Side-chain swaps in a nanobody against a ribonuclease P protein

The binder covers a largely helical surface of the ribonuclease P protein component from Terriglobales, where hydrophobic side chains lie among charged ones, with loops at the edge. The binder is a nanobody (VHH), which meets this surface with its three CDR loops and part of its framework. Every structure and binding effect described here is computed rather than measured.

Target sequence: MSAVPRDQHTFHGYSKEFRLRKHADYDRVYKQGRRQFSQNMTFFVLNRDISGAEPRSVRIGITVGRALGGAVDRNRIKRRMREAVRSGIGLLDPENLPLDIVINPKKPVMKQPFEKLCSEVARGFIQIATQAHAR

Starting nanobody: QVQLQESGGGLVQPGGSLRLSCAASGRIFGILAASWFRQAPGKEREFVAVAAFDDGDPFYADSVQGRFTVSRDDAKNTVYLQMNSLKPEDTAVYYCAILAIDPSRRTSSYWGQGTQVTVSS

Modelled complex:
């Protein structure tokens, strides 16, 4: 008799393998990806070609533009966004969603309660994943 | 510590209905979002439905649109998947995931262990 695999209940958070880190990868997402607009943020999304070396995991990056404030403000925004991503990524099947996603917060993000940011990130992620699977 | 308990699965005839429940045990201050996935034998796990309960309408996979409904009961810290007009193709293990506010006032996501749904005559 077989139990449900326990690894299906493990939340890994926003660990290294789920981060988009290379500048070139950000550039590719901006140039080739599609945009998904939301009230407090924009998502840029690029389907990854997995025909070669094939990580199937999602990779997510965050860019906080200089227009959003000085270094203290931008660091605060980035910490809030990282936490929202950490909380929401577990709603996806992140090990089986080969997308590159870049999130650009907009200025109103500074005024929003954290729960609203989390809901908006979660909704954005699931819409992205649903569109990736609709074809 | 928050844990999810899925229930409501079982054997049902084609055309029947089931309501899956995904109950959060432990202390939480609210469920912000929920998603449902399923995995049929020999297939990859697929998206079924998602709701961000404070923002907008739920989204459903095309294969279940109009037949399945996601909802929550905040008093019970429970998310539901109402499944109507069930078809043999709906046979799978169903998993829920929720985004919740924990007692430390942090948001976290949690996955259930899955519940088997079998649609067969």
């Amino acid at each position: 008799m077989s139990a449900v695999p326990r690894d299906q209940h493990t939340f890994h958070g926003y660990s290294k393998e789920f981060r988009l880190r290379k500048h070139a990868d950000y550039d590719r997402v901006y140039k080739q990806g599609r945009r998904q607009f939301s009230q407090n943020m924009t998502f840029f999304v690029l389907n990854r070609d997995i025909s070669g070396a094939e990580p199937r995991s999602v990779r997510i990056g965050i860019t906080v533009g200089r227009a959003l404030g000085g270094a203290v403000d931008r660091n605060r925004i980035k910490r809030r966004m990282r936490e929202a991503v950490r909380s929401g990524i577990g709603l996806l099947d992140p090990e089986n969603l080969p997308l590159d996603i870049v999130i650009n917060p907009k200025k109103p993000v500074m005024k929003q309660p954290f729960e609203k940011l989390c809901s908006e990130v979660a909704r954005g992620f699931i819409q992205i994943a649903t569109q990736a699977h609709a074809r | 510590q928050v844990q999810l308990q899925e229930s409501g699965g079982g054997l049902v005839q084609p055309g029947g209905s089931l309501r899956l429940s995904c109950a959060a045990s432990g202390r939480i201050f609210g469920i912000l979002a929920a998603s449902w996935f399923r995995q049929a034998p020999g297939k990859e796990r697929e998206f079924v439905a998602v709701a961000a309960f404070d923002d907008g309408d739920p989204f459903y996979a095309d294969s279940v649109q109009g037949r399945f409904t996601v909802s929550r009961d905040d008093a019970k810290n429970t998310v539901y998947l109402q499944m109507n007009s069930l078809k043999p193709e709906d046979t799978a293990v169903y998993y829920c995931a929720i985004l919740a506010i924990d007692p430390s006032r942090r948001t976290s996501s949690y996955w259930g262990q899955g519940t088997q749904v079998t649609v067969s005559s």

Residues are numbered sequentially along each chain, without an antibody numbering scheme. All swaps are in the binder, and each mutant is made from and compared with the working design, the best one so far.

1. The first mutant pairs L99Q with S109T in CDR3, and predicted binding worsens. Leu99 packs against the target's Ser87 and Leu91, whereas Gln99 hydrogen-bonds to Ser87 and the Cys118 backbone. Thr109 keeps serine's bond to the target's Ser87 backbone and reaches Phe11 and Leu91, but lets go of Gly90. The pose shifts, and the binder's Ser35 and Trp111 lose hydrogen bonds to the target backbone, so the new contacts may not repay those lost.

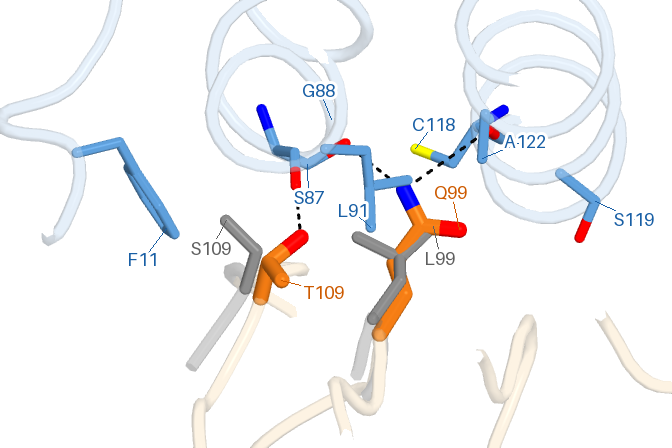
L99Q and S109T near the target's Phe11, Ser87, Leu91 and Cys118, with old side chains gray, new ones orange and target residues blue. Here and below, any dashes link polar atoms that lie close in one sampled model; some don't hold up in repeat predictions, and the text doesn't count them.

2. The model says G56E in CDR2 with S109V in CDR3 strengthens the interface. Gly56 has no steady contact, but Glu56 lies against the target's Arg123, a natural partner for an acid. Val109 gives up serine's hydrogen bonds to pack against the target's Gly88 and Leu91. As the pose shifts, the binder's Leu32 and Phe53 reach the target's Ser119, while two framework salt bridges break. Either swap could supply the gain, and both enter the working design.

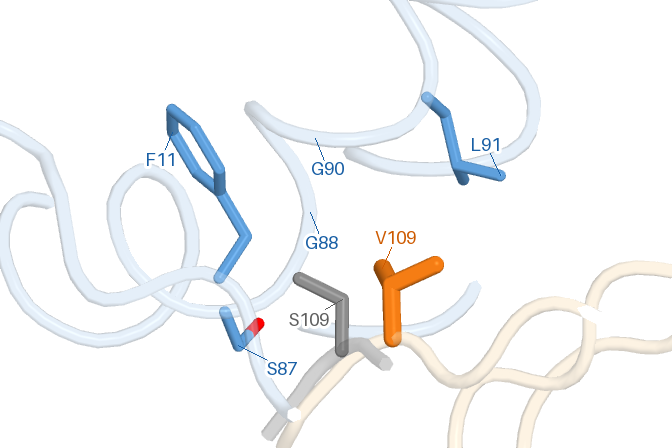
S109V beside the target's Phe11, Ser87, Gly88, Gly90 and Leu91.

3. Within the binder's CDR1, A33W decreases predicted affinity. Ala33 only grazes the target's Ala122, while tryptophan spreads over Leu91, Ser119, Ala122 and Ile126. However, the binder's Leu32 loses its hydrogen bond to the target's Ser119, and its Phe47 and Val50 come away from Thr130 and Ile126, respectively. The large ring seems to win its contacts at its neighbors' expense.

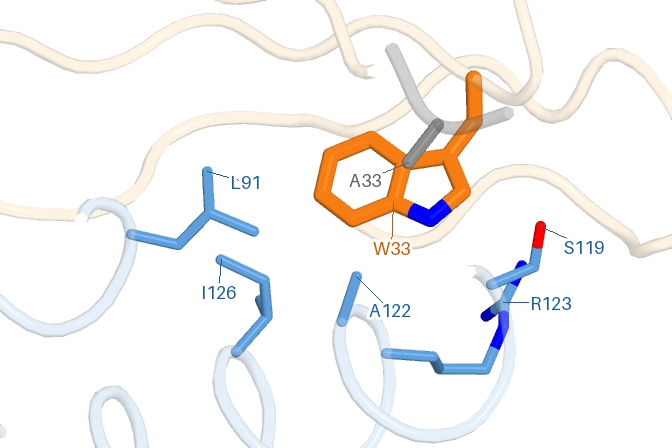
A33W among the target's Leu91, Ser119, Ala122, Arg123 and Ile126.

4. E56D, in CDR2, is expected to weaken the interaction. Glu56 rests on the target's Arg123, but aspartate, with the same charge and one less methylene, finds no steady partner. The pose shifts, and although the binder's Asp55 now pairs with that arginine, its Asp57 loses a backbone hydrogen bond there. Reach appears to matter as well as charge.

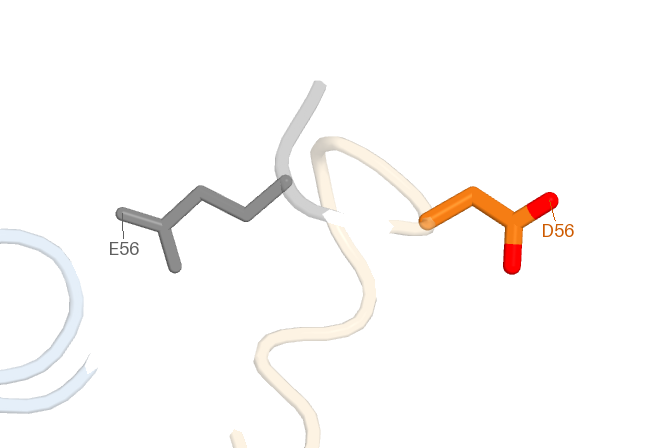
E56D, with the old binder laid onto the new pose and no target residue close enough to draw.

5. For F53R in CDR2 with I101H in CDR3, the computed verdict is detrimental. Arg53 packs against the target's Ser119 as phenylalanine does, and His101 adds a hydrogen bond to isoleucine's contact with the target's Glu115. Meanwhile, the binder's Asp54 loses its salt bridge to the target's Lys116. A new positive charge beside Asp54 may disturb that pairing, though the two swaps cannot be separated.

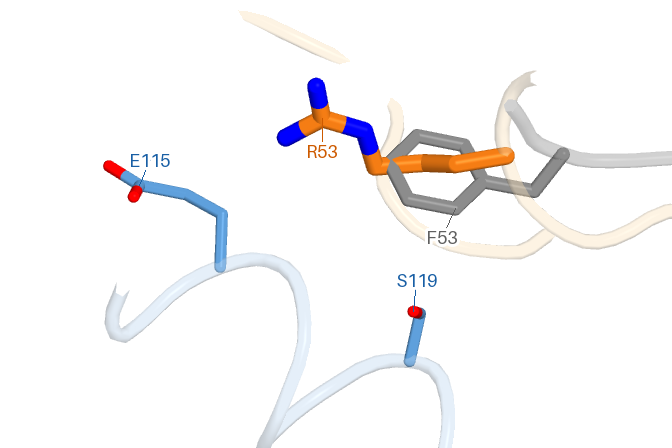
F53R with the target's Glu115 and Ser119.

6. Versus the working design, T107I in CDR3 is predicted to bind better. Isoleucine keeps threonine's backbone hydrogen bond to the target's Arg86 and its packing on Ser87 and Cys118, then extends to Phe114 and Glu115. The larger nonpolar side chain plausibly covers this patch more fully. Elsewhere, the binder's Asp55 gains a salt bridge to the target's Lys116. Ile107 is carried forward.

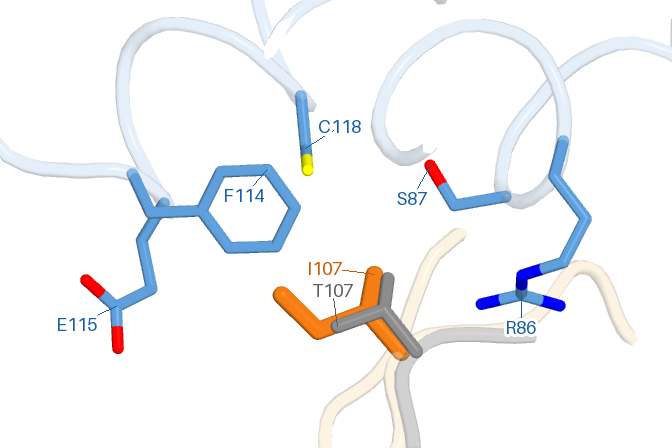
T107I against the target's Arg86, Ser87, Phe114, Glu115 and Cys118.

7. With E56D and F59I together in CDR2, predicted binding worsens sharply. Asp56 keeps the salt bridge that Glu56 now makes with the target's Arg123. Phe59 spans the target's Arg123, Ile126 and Gln127, whereas Ile59 touches Ile126 and Thr130. The pose shifts, and the binder's Leu32 loses hold of the target's Glu115 and Ser119. Losing the broad ring may contribute, but aspartate is already unfavorable on its own in mutant 4.

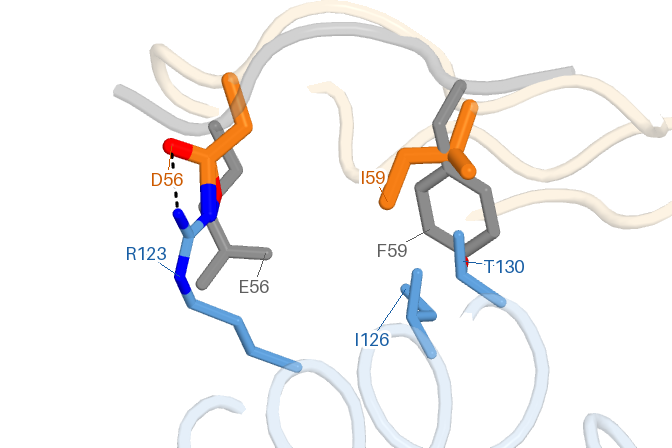
E56D and F59I near the target's Arg123, Ile126 and Thr130, with the old binder laid onto the new pose.

8. The model says L32M in CDR1 with F59L in CDR2 greatly weakens the interface. Met32 touches the target's Ser119 but lacks leucine's backbone hydrogen bond there and its packing on Glu115. Leu59 leaves phenylalanine's partners and reaches only the target's Thr130, while the binder's Val50 and Ala51 lose contact with Arg123. Two large predicted losses now involve replacing Phe59, which suggests the ring matters, although neither isolates it.

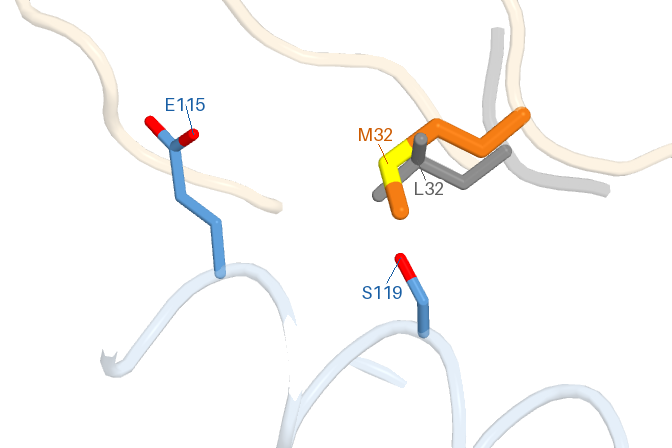
L32M near the target's Glu115 and Ser119, with the old binder laid onto the new pose.

9. Within the binder, A51E in CDR2 plus L99W in CDR3 decreases predicted affinity steeply. In the working design, the Ala51 backbone bonds to the target's Arg123, and Leu99 sits against its Ser87 and Cys118. The mutant cannot be placed reliably on the target, so its contacts are unknown. Both swaps add bulk at the interface, making crowding a reasonable guess.

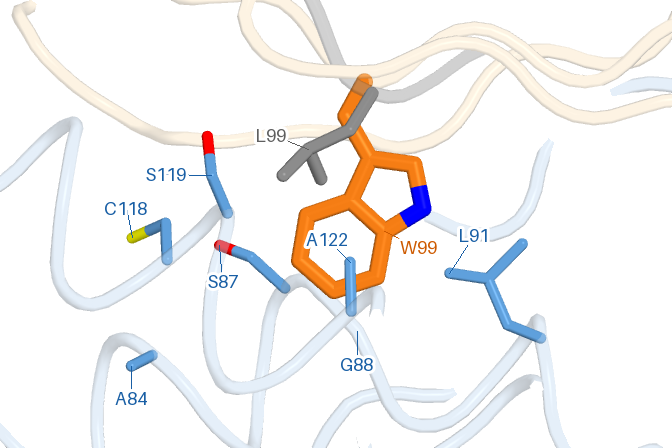
L99W amid the target's Ala84, Ser87, Leu91, Cys118 and Ala122.

10. D55L in CDR2 with Y110F in CDR3 is expected to weaken the interaction. Leucine cannot replace the salt bridge from Asp55 to the target's Lys116 and makes no lasting contact. Tyr110 merely brushes the target's His9, and Phe110 has no steady partner. The binder adopts a different pose, perhaps because the charge pair helps to orient it.

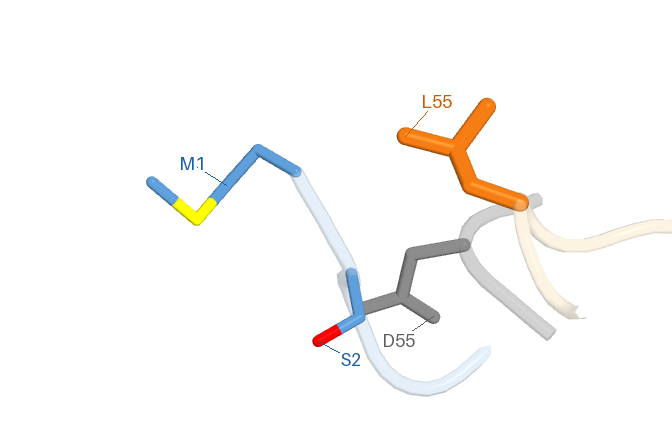
D55L near the target's Met1 and Ser2, with the old binder laid onto the new pose.

11. For L32F in CDR1 with F53Y in CDR2, the computed verdict is roughly neutral. Phe32 preserves leucine's packing on the target's Glu115 and its backbone bond to Ser119. Tyr53 keeps phenylalanine's contact with Ser119 and adds the target's Lys116, while two packing contacts lapse elsewhere. These rings seem tolerated without offering an advantage, and the working design stays.

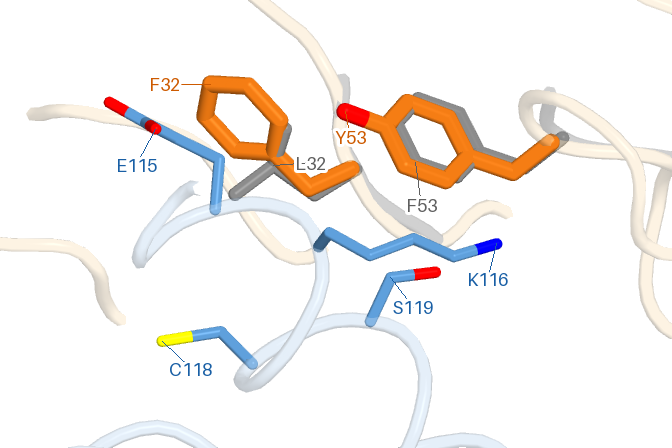
L32F and F53Y beside the target's Glu115, Lys116, Cys118 and Ser119.

12. Versus the working design, G30R with A33L, both in CDR1, is predicted to bind better. Gly30 has no steady partner, whereas Arg30 forms a salt bridge with the target's Glu115. Leu33 turns alanine's faint touch into packing on the target's Ala122, Arg123 and Ile126. The binder's Phe37 also reaches Ile126, though its Val50, Ala51 and Phe53 lose contacts. Leucine may fit where tryptophan is too bulky, but the new charge pair could equally explain the gain. Both swaps are kept.

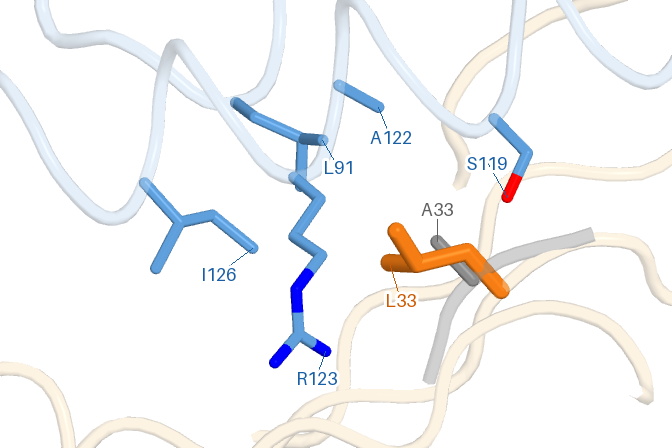
A33L among the target's Leu91, Ser119, Ala122, Arg123 and Ile126.

13. With D57P in CDR2, predicted binding holds about level. Aspartate and proline both hydrogen-bond to the target's Arg123 through the backbone, which probably explains why the acidic side chain is dispensable. The working design retains Asp57.

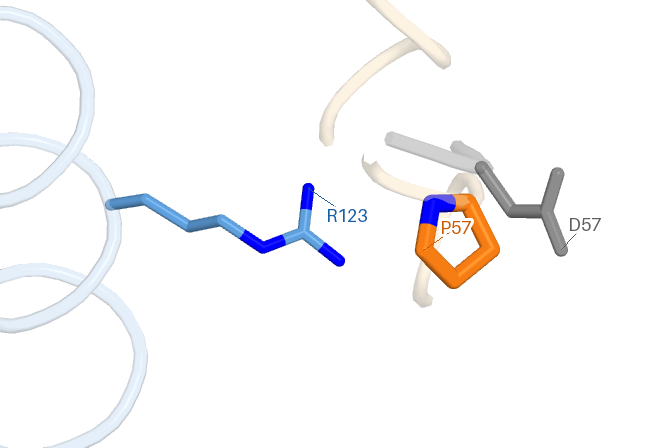
D57P beside the target's Arg123.

14. The model says R105G with I107T, both in CDR3, leaves the interface about as strong. Neither Arg105 nor Gly105 has a steady contact. Thr107 keeps the backbone bond to the target's Arg86 but gives up isoleucine's packing on Phe114 and Glu115. Given mutant 6, one might expect a loss, and the contacts do not explain its absence. Gly105 may compensate, or isoleucine may matter less in this background. Neither swap is adopted.

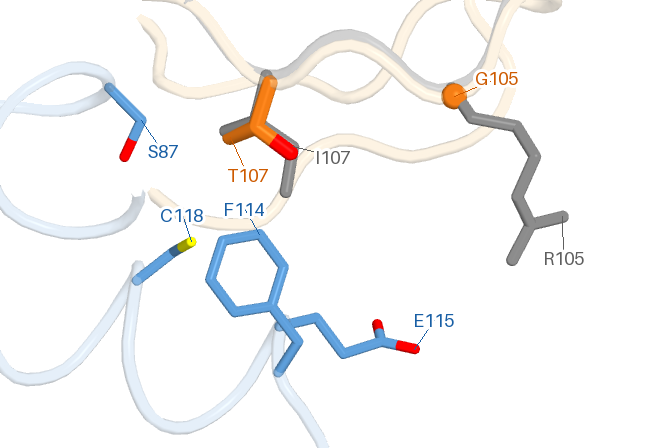
I107T and R105G with the target's Ser87, Phe114, Glu115 and Cys118.

15. Within the binder, S35E in CDR1 plus F53Q in CDR2 markedly decreases predicted affinity. Ser35 lightly touches the target's Leu91 and Ile126, and Phe53 now only skims its Ser119. No dependable pose emerges for the mutant. Burying an acid between two hydrophobic side chains would be costly, so Glu35 is the likelier cause, though it is not tested alone.

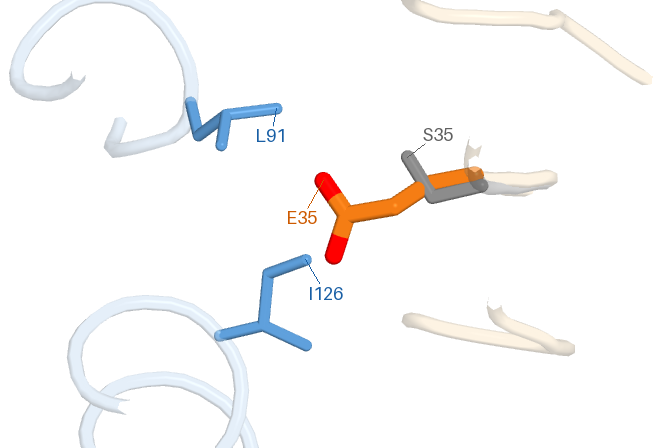
S35E near the target's Leu91 and Ile126, with the mutant laid onto the earlier design's pose.

16. F53Y in CDR2 with R106M in CDR3 is expected to leave the interaction essentially unchanged. Tyr53 packs on the target's Ser119, which phenylalanine hardly reaches. Arg106 sits near the target's Arg86, and methionine removes this like-charge pairing while making little contact itself. Any repulsion there seems to cost little, and the working design stands.

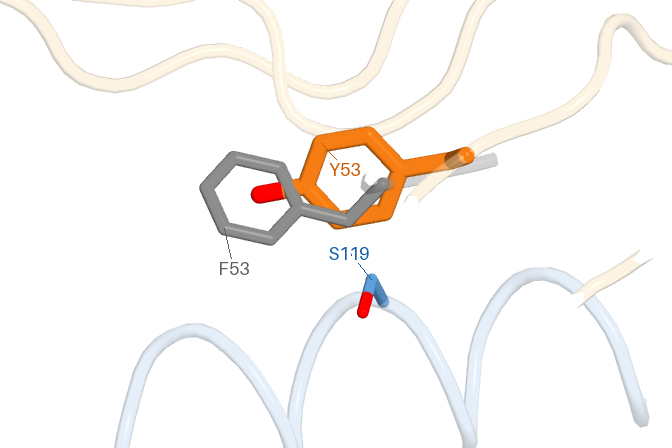
F53Y beside the target's Ser119.

17. For L32F in CDR1 with I107V in CDR3, the computed verdict is detrimental. Phe32 packs on the target's Glu115 as leucine does. Val107 keeps isoleucine's other contacts but falls short of Glu115. The binder's Asp54 gains a salt bridge to the target's Lys116, while its Glu56 and Val109 lose packing on Arg123 and Gly90, respectively. Since threonine also misses Glu115 without a net penalty in mutant 14, these wider losses may matter more.

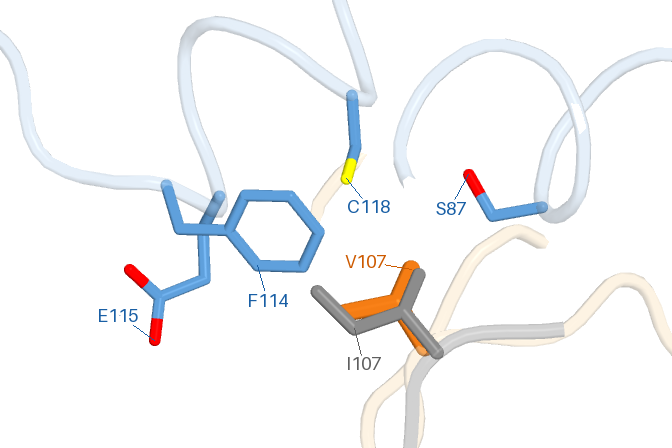
I107V against the target's Ser87, Phe114, Glu115 and Cys118.

The best design overall is mutant 12, carrying G30R, A33L, G56E, T107I and S109V. It is predicted to bind far better than the starting nanobody, and its interface is modelled with confidence.

Final nanobody: QVQLQESGGGLVQPGGSLRLSCAASGRIFRILLASWFRQAPGKEREFVAVAAFDDEDPFYADSVQGRFTVSRDDAKNTVYLQMNSLKPEDTAVYYCAILAIDPSRRISVYWGQGTQVTVSS

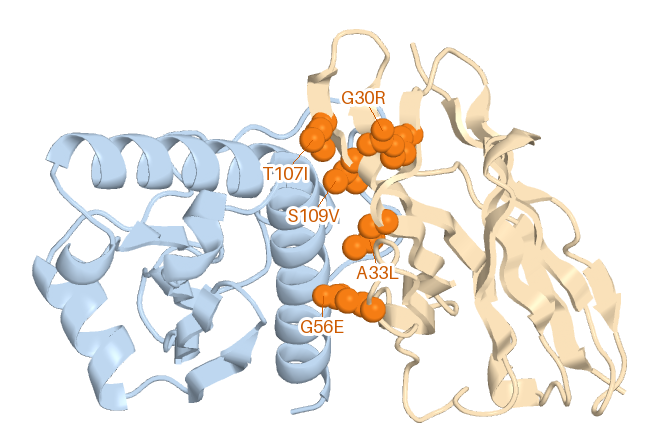
The whole final complex, with the target pale blue, the binder pale orange and side chains that differ from the start as orange spheres.

The predictions favor a binder that covers this target's helices with well-fitted hydrophobic side chains. Binder Leu33 lies over the target's Ala122, Arg123 and Ile126, with Phe37, Phe47 and Val50 also gathered on Ile126. Binder Leu99 and Ile107 cover the target's Ser87 and Cys118, and Val109 and Trp111 cover Gly90 and Leu91. An aromatic ring at binder position 59, beside the target's Gln127, appears worth keeping.

Around this packing, the predictions favor complementary charges with enough reach: binder Arg30 for the target's Glu115, and binder Glu56 for its Lys116 and Arg123. Of the retained swaps, only T107I shows its predicted benefit alone, and even that may depend on context. Binder position 57 accepts proline, and positions 53, 105 and 106 tolerate some changes in the pairs tried.

The clearest things to avoid are tryptophan at binder position 33 and aspartate at 56. Paired swaps also caution against glutamine or tryptophan at 99, an acid at 35 or 51, and removing the acid at 55. Across these models, extra contacts at one position are a poor bargain when the surrounding residues lose theirs.